Shaping a nanobody against a helical site on a DUF2521 family protein

A helix rich in glycine and alanine offers a binder little side chain to grip and leaves its backbone exposed. The site considered here, on a DUF2521 family protein from Bacillaceae, sets such a stretch among aromatic, aliphatic and charged residues. The chemical problem is to cover both kinds of surface without crowding either or stranding polar groups.

Target sequence: MGIVISLEPHRIQKEWKEEKRLLQDLDVREVKATAEKVFTPVFHRFEFPYSFLEEACMDLALEAFLSGGKFSRYVENRALPFTFQLQAGAAAGGIAEELYEFMQCWVEDDPGCYYKEMKEAVDSFIMYWWKRGLETGVRKQSTDFRKR

Starting nanobody sequence: QVQLVESGGGSVQAGGSLRLSCAASGQTSSIFILGWFRQAPGKEREGVAALNRYFDDTYYADSVKGRFTVSLDNAKNTVYLQMNSLKPEDTALYYCAAIGPRVIVDDPDLPLDYWGQGTQVTVSA

Here is the predicted structure of the unmutated complex.
């Protein structure tokens, strides 16, 4: 996974400022605690400890939070317009799939087998942080008095 | 490298039903969103219904909610649009469209990645 930087310098500066603004409201201790709470029960059934996965979980939660926050500027009447809903779903889905595929590499079972509990935990964890990012972005928009 | 082929369009009377199909072929494992758009003469293209293959979520335009149902057959890589209680206002050219994962997309007006040729639906009063 990587971020493709826009070729337009002012778009790059705008995106960076928005990310910094969003990150002001992200508590990394909460991200860590949430990941541990969600994934510890899933991995008690496997021989390796969750701690090996923690960095990846936190990295992708951060990516999900920023992704959701970037979509907040397109919210109209408390919802994303149809085309943005499609792009949002693709963005969130890509992040969730990346985390799930990473976790599958740590289990010894056949890659063709799916793990319902693992997939459900990944999906809920990524969607949670994605939605938190969206909500944070919307709140910062609503309290921005520069529009006055 | 993804091809989308629509089928199932036609003419029906108001109150009738049609089922559209969109078969996807090529590098379909990279497709996360499959959906339907429509364009009536003299109007802008609008979204109708779509689904997210990863989260199994569906999206509907308000004008079709409750009347249309989108579904997916993963084995055939085919998305369906069941259209019930059709109205003359549903008359349009219906397009299948698809999106794969995106790294950075900051413009909602960017074209969807793949489009079909369209299939005509005509609803007479």
């Amino acid at each position: 996974m990587g971020i493709v930087i826009s070729l337009e310098p002012h778009r790059i500066q705008k995106e960076w400022k928005e990310e910094k603004r969003l990150l002001q409201d992200l508590d990394v201790r909460e991200v860590k605690a949430t990941a541990e709470k969600v994934f510890t029960p899933v991995f008690h059934r496997f021989e390796f400890p969750y701690s090996f996965l923690e960095e990846a979980c936190m990295d992708l939660a951060l990516e999900a939070f920023l992704s959701g926050g970037k979509f907040s500027r397109y919210v109209e009447n408390r919802a994303l317009p149809f085309t943005f809903q499609l792009q949002a779903g693709a963005a969130a889905g890509g992040i969730a799939e990346e985390l799930y595929e990473f976790m599958q590499c740590w289990v010894e079972d056949d890659p063709g087998c799916y793990y319902k509990e693992m997939k459900e935990a990944v999906d809920s964890f990524i969607m949670y942080w994605w939605k938190r990012g969206l909500e944070t972005g919307v709140r910062k928009q609503s309290t921005d008095f520069r529009k006055r | 490298q993804v091809q989308l082929v629509e089928s199932g369009g036609g003419s029906v009377q108001a109150g009738g039903s049609l089922r559209l199909s969109c078969a996807a072929s090529g590098q379909t494992s990279s497709i996360f969103i499959l959906g339907w758009f429509r364009q009536a003469p003299g109007k802008e293209r609008e979204g109708v219904a779509a689904l997210n293959r990863y989260f199994d979520d569906t999206y509907y335009a308000d004008s079709v909610k409750g009347r249309f149902t989108v579904s997916l057959d993963n084995a055939k890589n085919t998305v369906y649009l069941q259209m019930n209680s059709l109205k003359p206002e549903d008359t349009a050219l219906y397009y299948c469209a698809a999106i794969g994962p995106r790294v950075i997309v900051d413009d909602p007006d960017l074209p969807l990645d793949y489009w079909g040729q369209g299939t005509q639906v005509t609803v007479s009063a």

Residues are numbered sequentially along each chain, not by an antibody scheme. All structures and binding outcomes are computed, with no affinity measurements behind them. Each variant is compared with the reference, the best design so far, and its mutations are carried forward only if it replaces that design.

1. For A50I, predicted binding deteriorates relative to the reference. The binder's Ala50, in CDR2, lies against target Phe82 and Leu86, whereas the isoleucine variant yields no reliable model of the complex. A branched side chain may need more room than this hydrophobic contact allows.

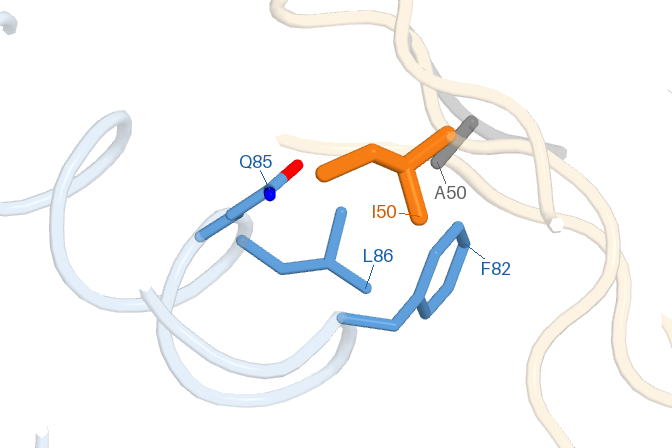
A50I overlaid on the earlier pose near Phe82, Gln85 and Leu86, with the old side chain gray, the new one orange and target residues blue. These views use one predicted model apiece and draw its polar contacts as dashes; the text goes by what most predictions agree on, which may be fewer bonds.

2. A50E is predicted to be detrimental to binding. Again no dependable pose emerges. Glutamate would bring a charge against target Phe82 and Leu86, but since nonpolar isoleucine also loses, size is the simpler shared explanation.

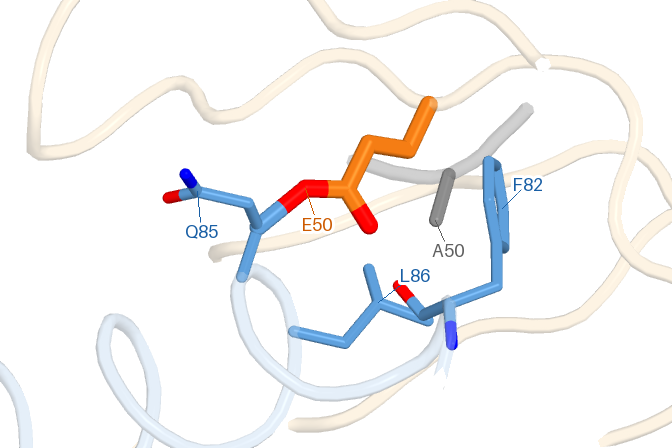
A50E beside target Phe82, Gln85 and Leu86.

3. With D106S in place, the binder is expected to match the reference. In CDR3, Asp106 forms a salt bridge with target Arg73 but sits near the like-charged Glu15. Serine removes both interactions and keeps the backbone hydrogen bond to target Tyr74, so attraction and repulsion may roughly cancel.

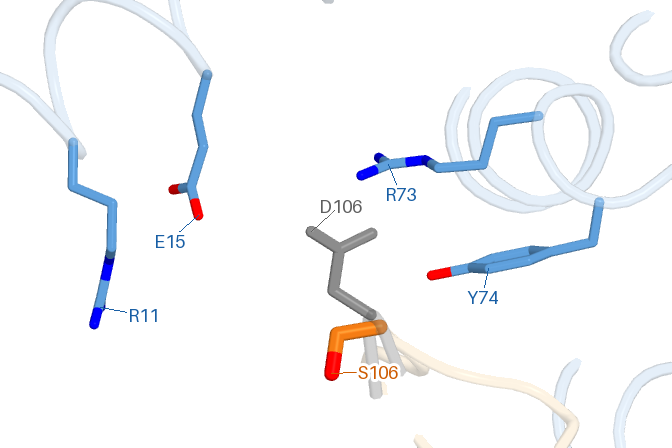
D106S with target Arg11, Glu15, Arg73 and Tyr74.

4. The computed outcome for F32Y with Y59F is a wash. In CDR1, Phe32 covers target Ala90, Gly93, Gly94 and Glu97; tyrosine packs against just Gly93 but hydrogen-bonds to its backbone and to Glu97. In CDR2, Phe59 retains target Phe82 and Gln85 while losing Leu86. The new bonds may only offset the lost packing.

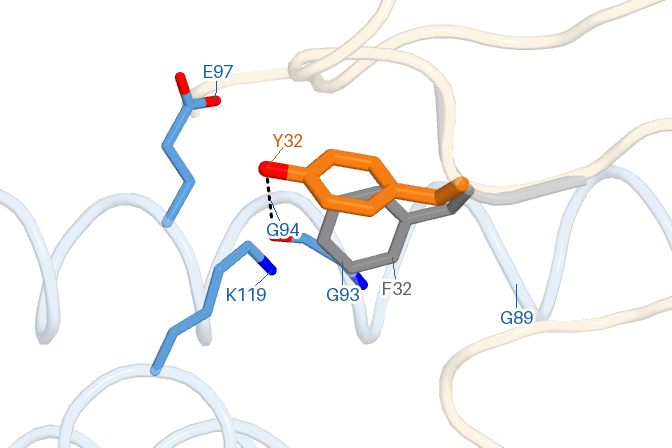
F32Y near target Gly93, Gly94 and Glu97, with the old binder overlaid on the new pose.

5. F55W with I104T, set against the reference, gives a predicted tie. The binder's Phe55, in CDR2, spans target Ala92, Gly93, Ala96, Asp123 and Met127. Tryptophan keeps much of this but gives up Gly93 and Ala96, suggesting that a larger ring fits without adding anything. CDR3 position 104 makes no lasting contact with either side chain.

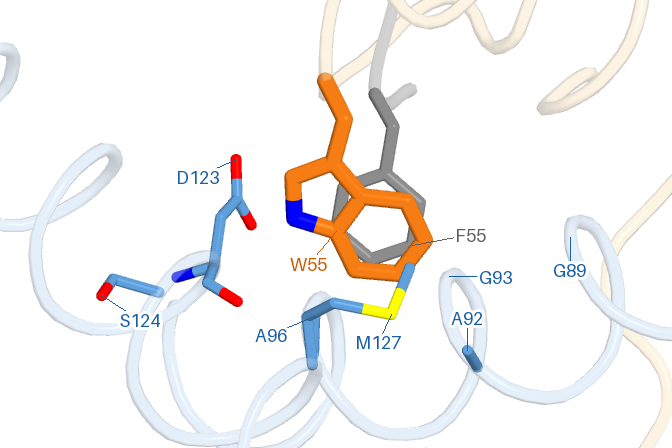
F55W among target Ala92, Gly93, Ala96, Asp123 and Met127.

6. The variant carrying F55Q and P108R is predicted to bind worse. Glutamine removes the binder's ring from target Ala92, Ala96 and Met127, while arginine puts a flexible cation where CDR3 Pro108 meets target Phe84. Either could disturb a nonpolar contact, but the complex is too uncertain to tell.

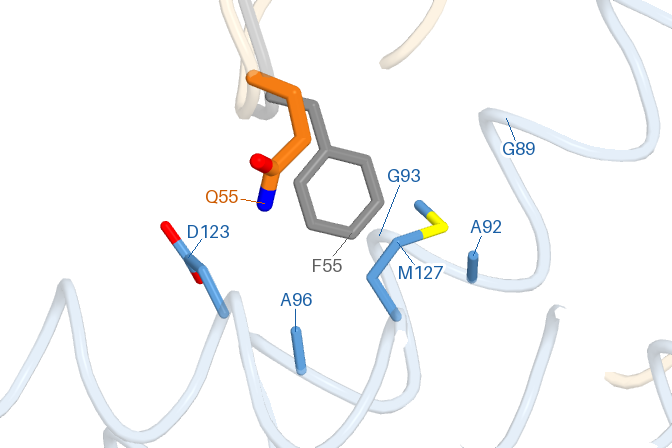
F55Q overlaid on the earlier pose near target Ala92, Ala96, Asp123 and Met127.

7. For I33D, modelled binding persists essentially unchanged. In CDR1, Ile33 rests on target Leu86 and Ala90. Aspartate still reaches Leu86, adds Gly89 and hydrogen-bonds to the Ala90 backbone. Exposed main chain may compensate for a polar group here, although packing also shifts elsewhere, with binder Pro108 leaving target Phe84.

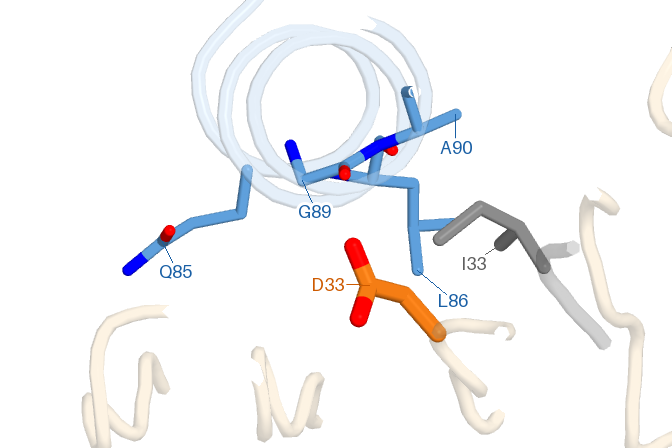
I33D with target Gln85, Leu86, Gly89 and Ala90.

8. Together, N52K, Y54W and L110K are predicted to harm binding. In the reference CDR2, Asn52 hydrogen-bonds to the backbone of target Gly89, and Tyr54 covers target Gly93, Ala96 and Glu97; CDR3 Leu110 only grazes target Gln87. No trustworthy pose results. Larger side chains may crowd the helix, but no single mutation can be blamed.

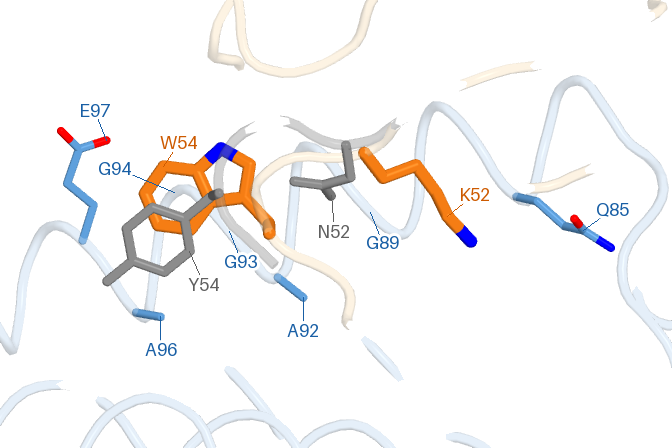
Y54W and N52K overlaid on the earlier pose near target Gly89, Gly93, Ala96 and Glu97.

9. With Y54T and D106S, the binder is predicted to outbind the reference, and it becomes the new reference. Thr54 keeps target Gly93, relinquishes Ala96 and Glu97, and gains a backbone hydrogen bond to target Lys119. Ser106 behaves as before. Because D106S alone is neutral, the gain probably comes from Y54T or the pairing; a smaller residue may let CDR2 approach more closely.

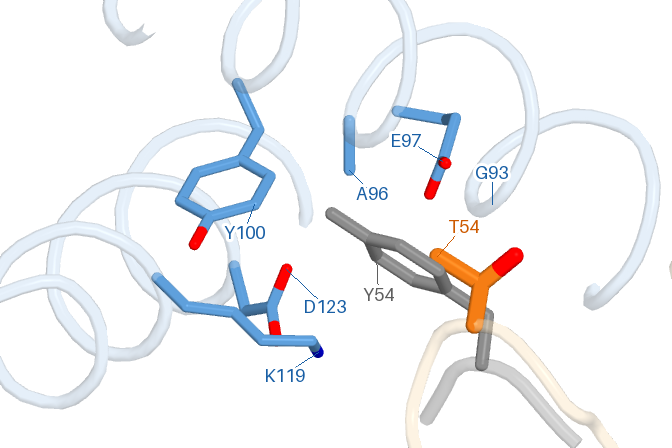
Y54T with target Gly93, Ala96, Glu97 and Lys119.

10. The predicted outcome for F32T, A50V and P108W is a large loss, with no credible pose. Threonine shrinks the binder's cover over target Ala90, Gly93 and Gly94. Tryptophan replaces a proline that now contacts target Tyr74, Thr83 and Phe84. Valine enlarges binder position 50, consistent with the crowding inferred earlier, though its share cannot be separated.

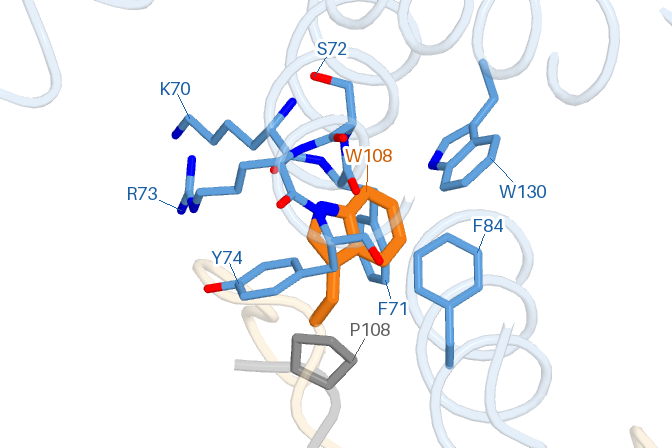
P108W overlaid on the earlier pose near target Phe71, Tyr74 and Phe84.

11. For D107M, P108S and L110Y, the computed advantage goes to the reference. Asp107 in CDR3 only brushes target Tyr74, whereas methionine packs against Phe71, Tyr74, Phe84 and Gln87. However, Ser108 abandons the proline's contacts, Tyr110 loses the backbone hydrogen bond that Leu110 now makes to target Gln87, and Thr54 loses its bond to target Lys119. These losses seem to outweigh the new packing.

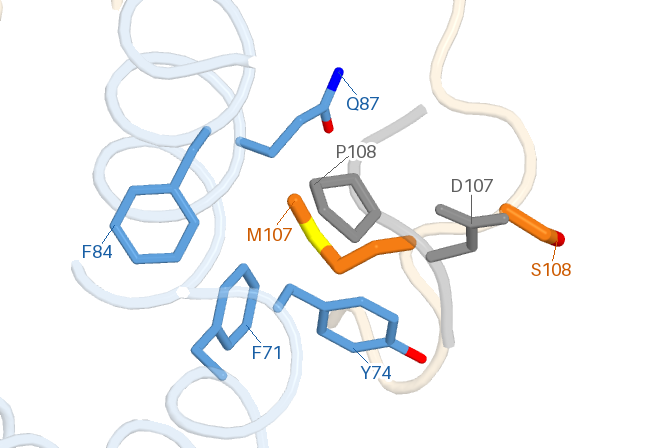
D107M and P108S with target Phe71, Tyr74, Phe84 and Gln87.

12. The variant combining I33L, R102L and L112S is expected to bind far worse. In the reference, binder Ile33 contacts target Leu86 and Ala90, CDR3 Arg102 lies on target Ala90 and Ala91, and Leu112 skims target Thr83 and Leu86. The mutations alter branching, remove a charge and shorten a nonpolar side chain, respectively. Without a reliable pose, the cause remains unresolved.

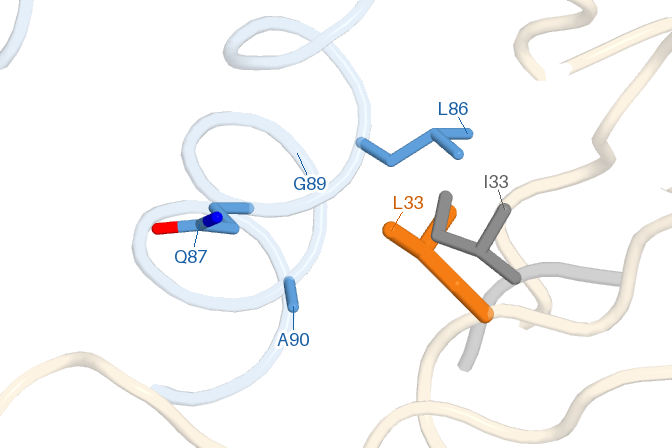
I33L with target Leu86, Gln87, Gly89 and Ala90.

13. For I33V, V105P and L112M, predicted binding improves, and this variant becomes the reference. Val33 preserves contact with target Leu86 and Ala90. In CDR3, Pro105 adds target Tyr74 to the valine's contact with Phe71, and Met112 settles onto target Leu86. Binder Thr54 also gains a hydrogen bond to target Glu97, while Pro108 leaves target Phe84. Proline may stiffen the loop against the aromatic rings, but the credit is shared.

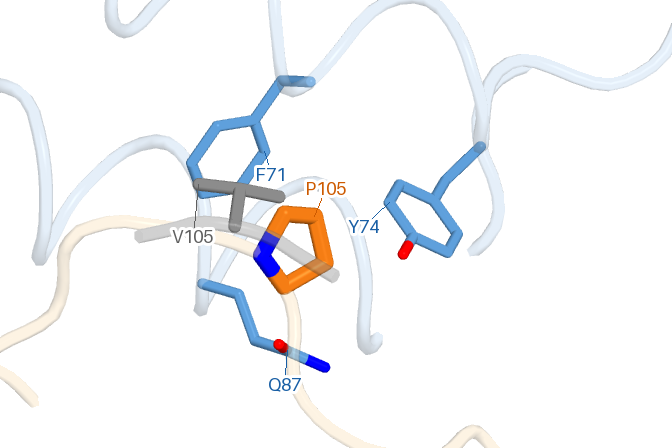
V105P near target Phe71, Tyr74 and Gln87, with the old binder overlaid on the new pose.

14. N52S is predicted to be strongly detrimental. The binder's Asn52 hydrogen-bonds to the backbone of target Gly89, which the shorter serine scarcely reaches. A backbone bond between binder Ser106 and target Gln87 also disappears. Asparagine appears to have the length and polar group needed to anchor CDR2 where glycine leaves the helix open.

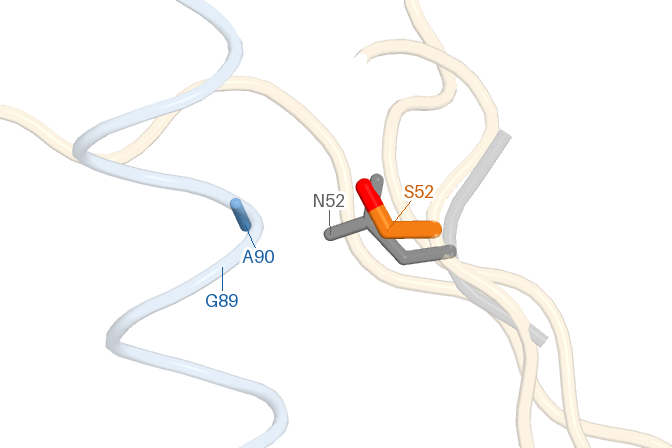
N52S beside target Gly89 and Ala90.

15. With F32I in place, the binder is predicted to outbind the reference and replaces it. Phe32 at this stage touches target Ala90, Gly94 and Glu97; isoleucine sits on Ala90 and Gly93. Binder Pro105 and Pro108 both gain contact with target Phe84. A compact aliphatic group may suit the flat helix better than a ring, allowing CDR3 to settle too.

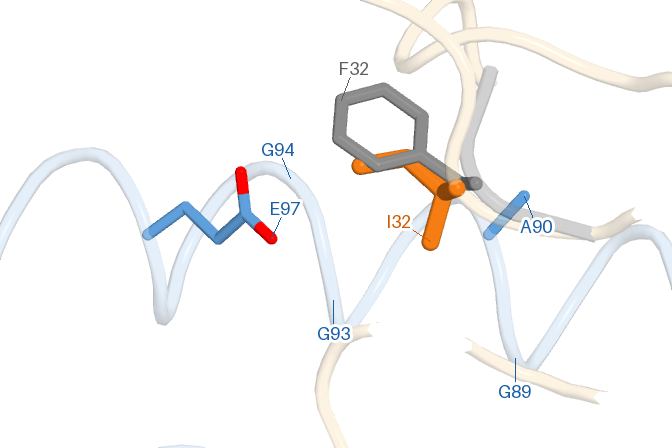
F32I with target Ala90, Gly93, Gly94 and Glu97.

16. The computed outcome for I104G with D109P is no real change. Neither original CDR3 residue holds a steady contact. Gly104 only skirts target Lys70, Phe71 and Gln87, Pro109 merely grazes Gln87, and Pro108 slips off target Phe84. The mutated positions appear peripheral.

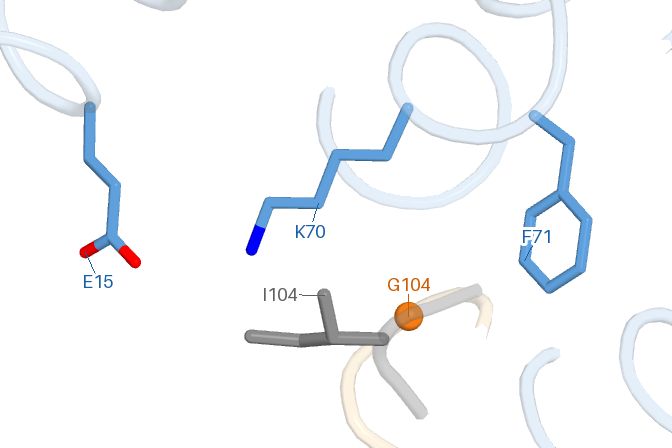
I104G near target Glu15, Lys70 and Phe71.

17. V103I with P108D ties with the reference in predicted binding. CDR3 position 103 exchanges faint contacts with target Ser67, Phe71 and Ala91 for a faint one with Lys70. Asp108 loses target Phe84, while binder Asp107 gains target Tyr74 and binder Pro111 gains target Gln87. Pro108 thus seems dispensable here, perhaps because its neighbours compensate.

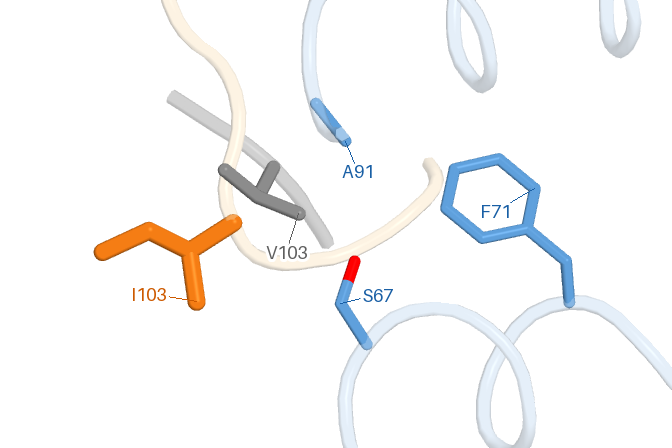
V103I with target Ser67, Phe71 and Ala91.

18. The variant with T54I, F55Y and P105V is predicted to bind worse. Ile54 keeps the backbone bond to target Lys119 but loses the hydrogen bond to Glu97. Tyr55 bonds to the backbone of target Asp123 and leaves Ala96. Val105 retains target Phe71 but trades Lys70, Tyr74 and Phe84 for Gln87 and Ala91. Losing the threonine hydroxyl or the proline packing could explain the decline.

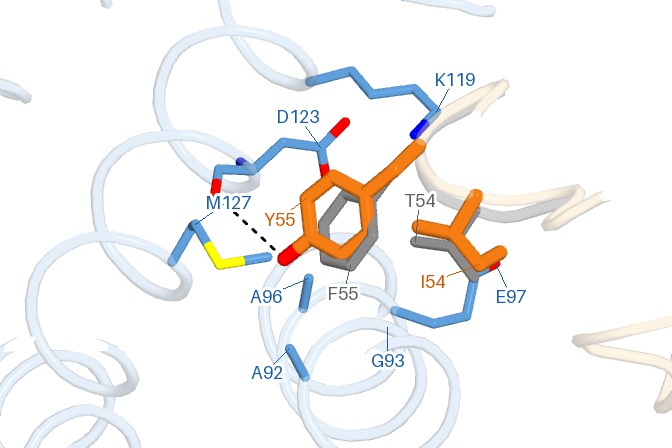
F55Y and T54I with target Ala92, Gly93, Ala96, Glu97, Lys119, Asp123 and Met127.

The best design overall is variant 15, which carries F32I, I33V, Y54T, V105P, D106S and L112M. It is predicted to bind far better than the starting nanobody, with a confidently modelled interface.

Final sequence: QVQLVESGGGSVQAGGSLRLSCAASGQTSSIIVLGWFRQAPGKEREGVAALNRTFDDTYYADSVKGRFTVSLDNAKNTVYLQMNSLKPEDTALYYCAAIGPRVIPSDPDLPMDYWGQGTQVTVSA

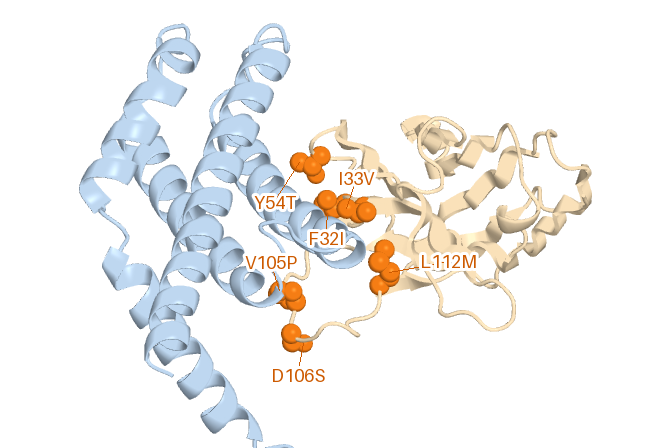
The final complex, with the target pale blue, the binder pale orange and side chains that differ from the start as orange spheres.

Along the target's glycine- and alanine-rich helix, the predictions favor compact binder side chains: isoleucine at 32 over Ala90 and Gly93, and threonine at 54 beside Glu97 and Lys119. They most clearly favor keeping binder Asn52, bonded to the Gly89 backbone, and they accommodate an aromatic ring at 55 across target Ala92 and Met127.

Target Leu86 gathers the binder's Val33, Phe37, Ala50, Tyr59, Ile99 and Met112 into a largely nonpolar cluster, while binder Pro105 lies against target Phe71, Tyr74 and Phe84. Support for Val33, Pro105 and Met112 comes from their introduction as a set.

The predictions argue against enlarging binder position 50 or shortening Asn52 to serine. They show little preference at binder positions 103, 104 and 109, no need for the salt bridge to target Arg73, and no assured benefit from extra hydrogen bonds or hydrophobic contacts gained at the expense of existing ones.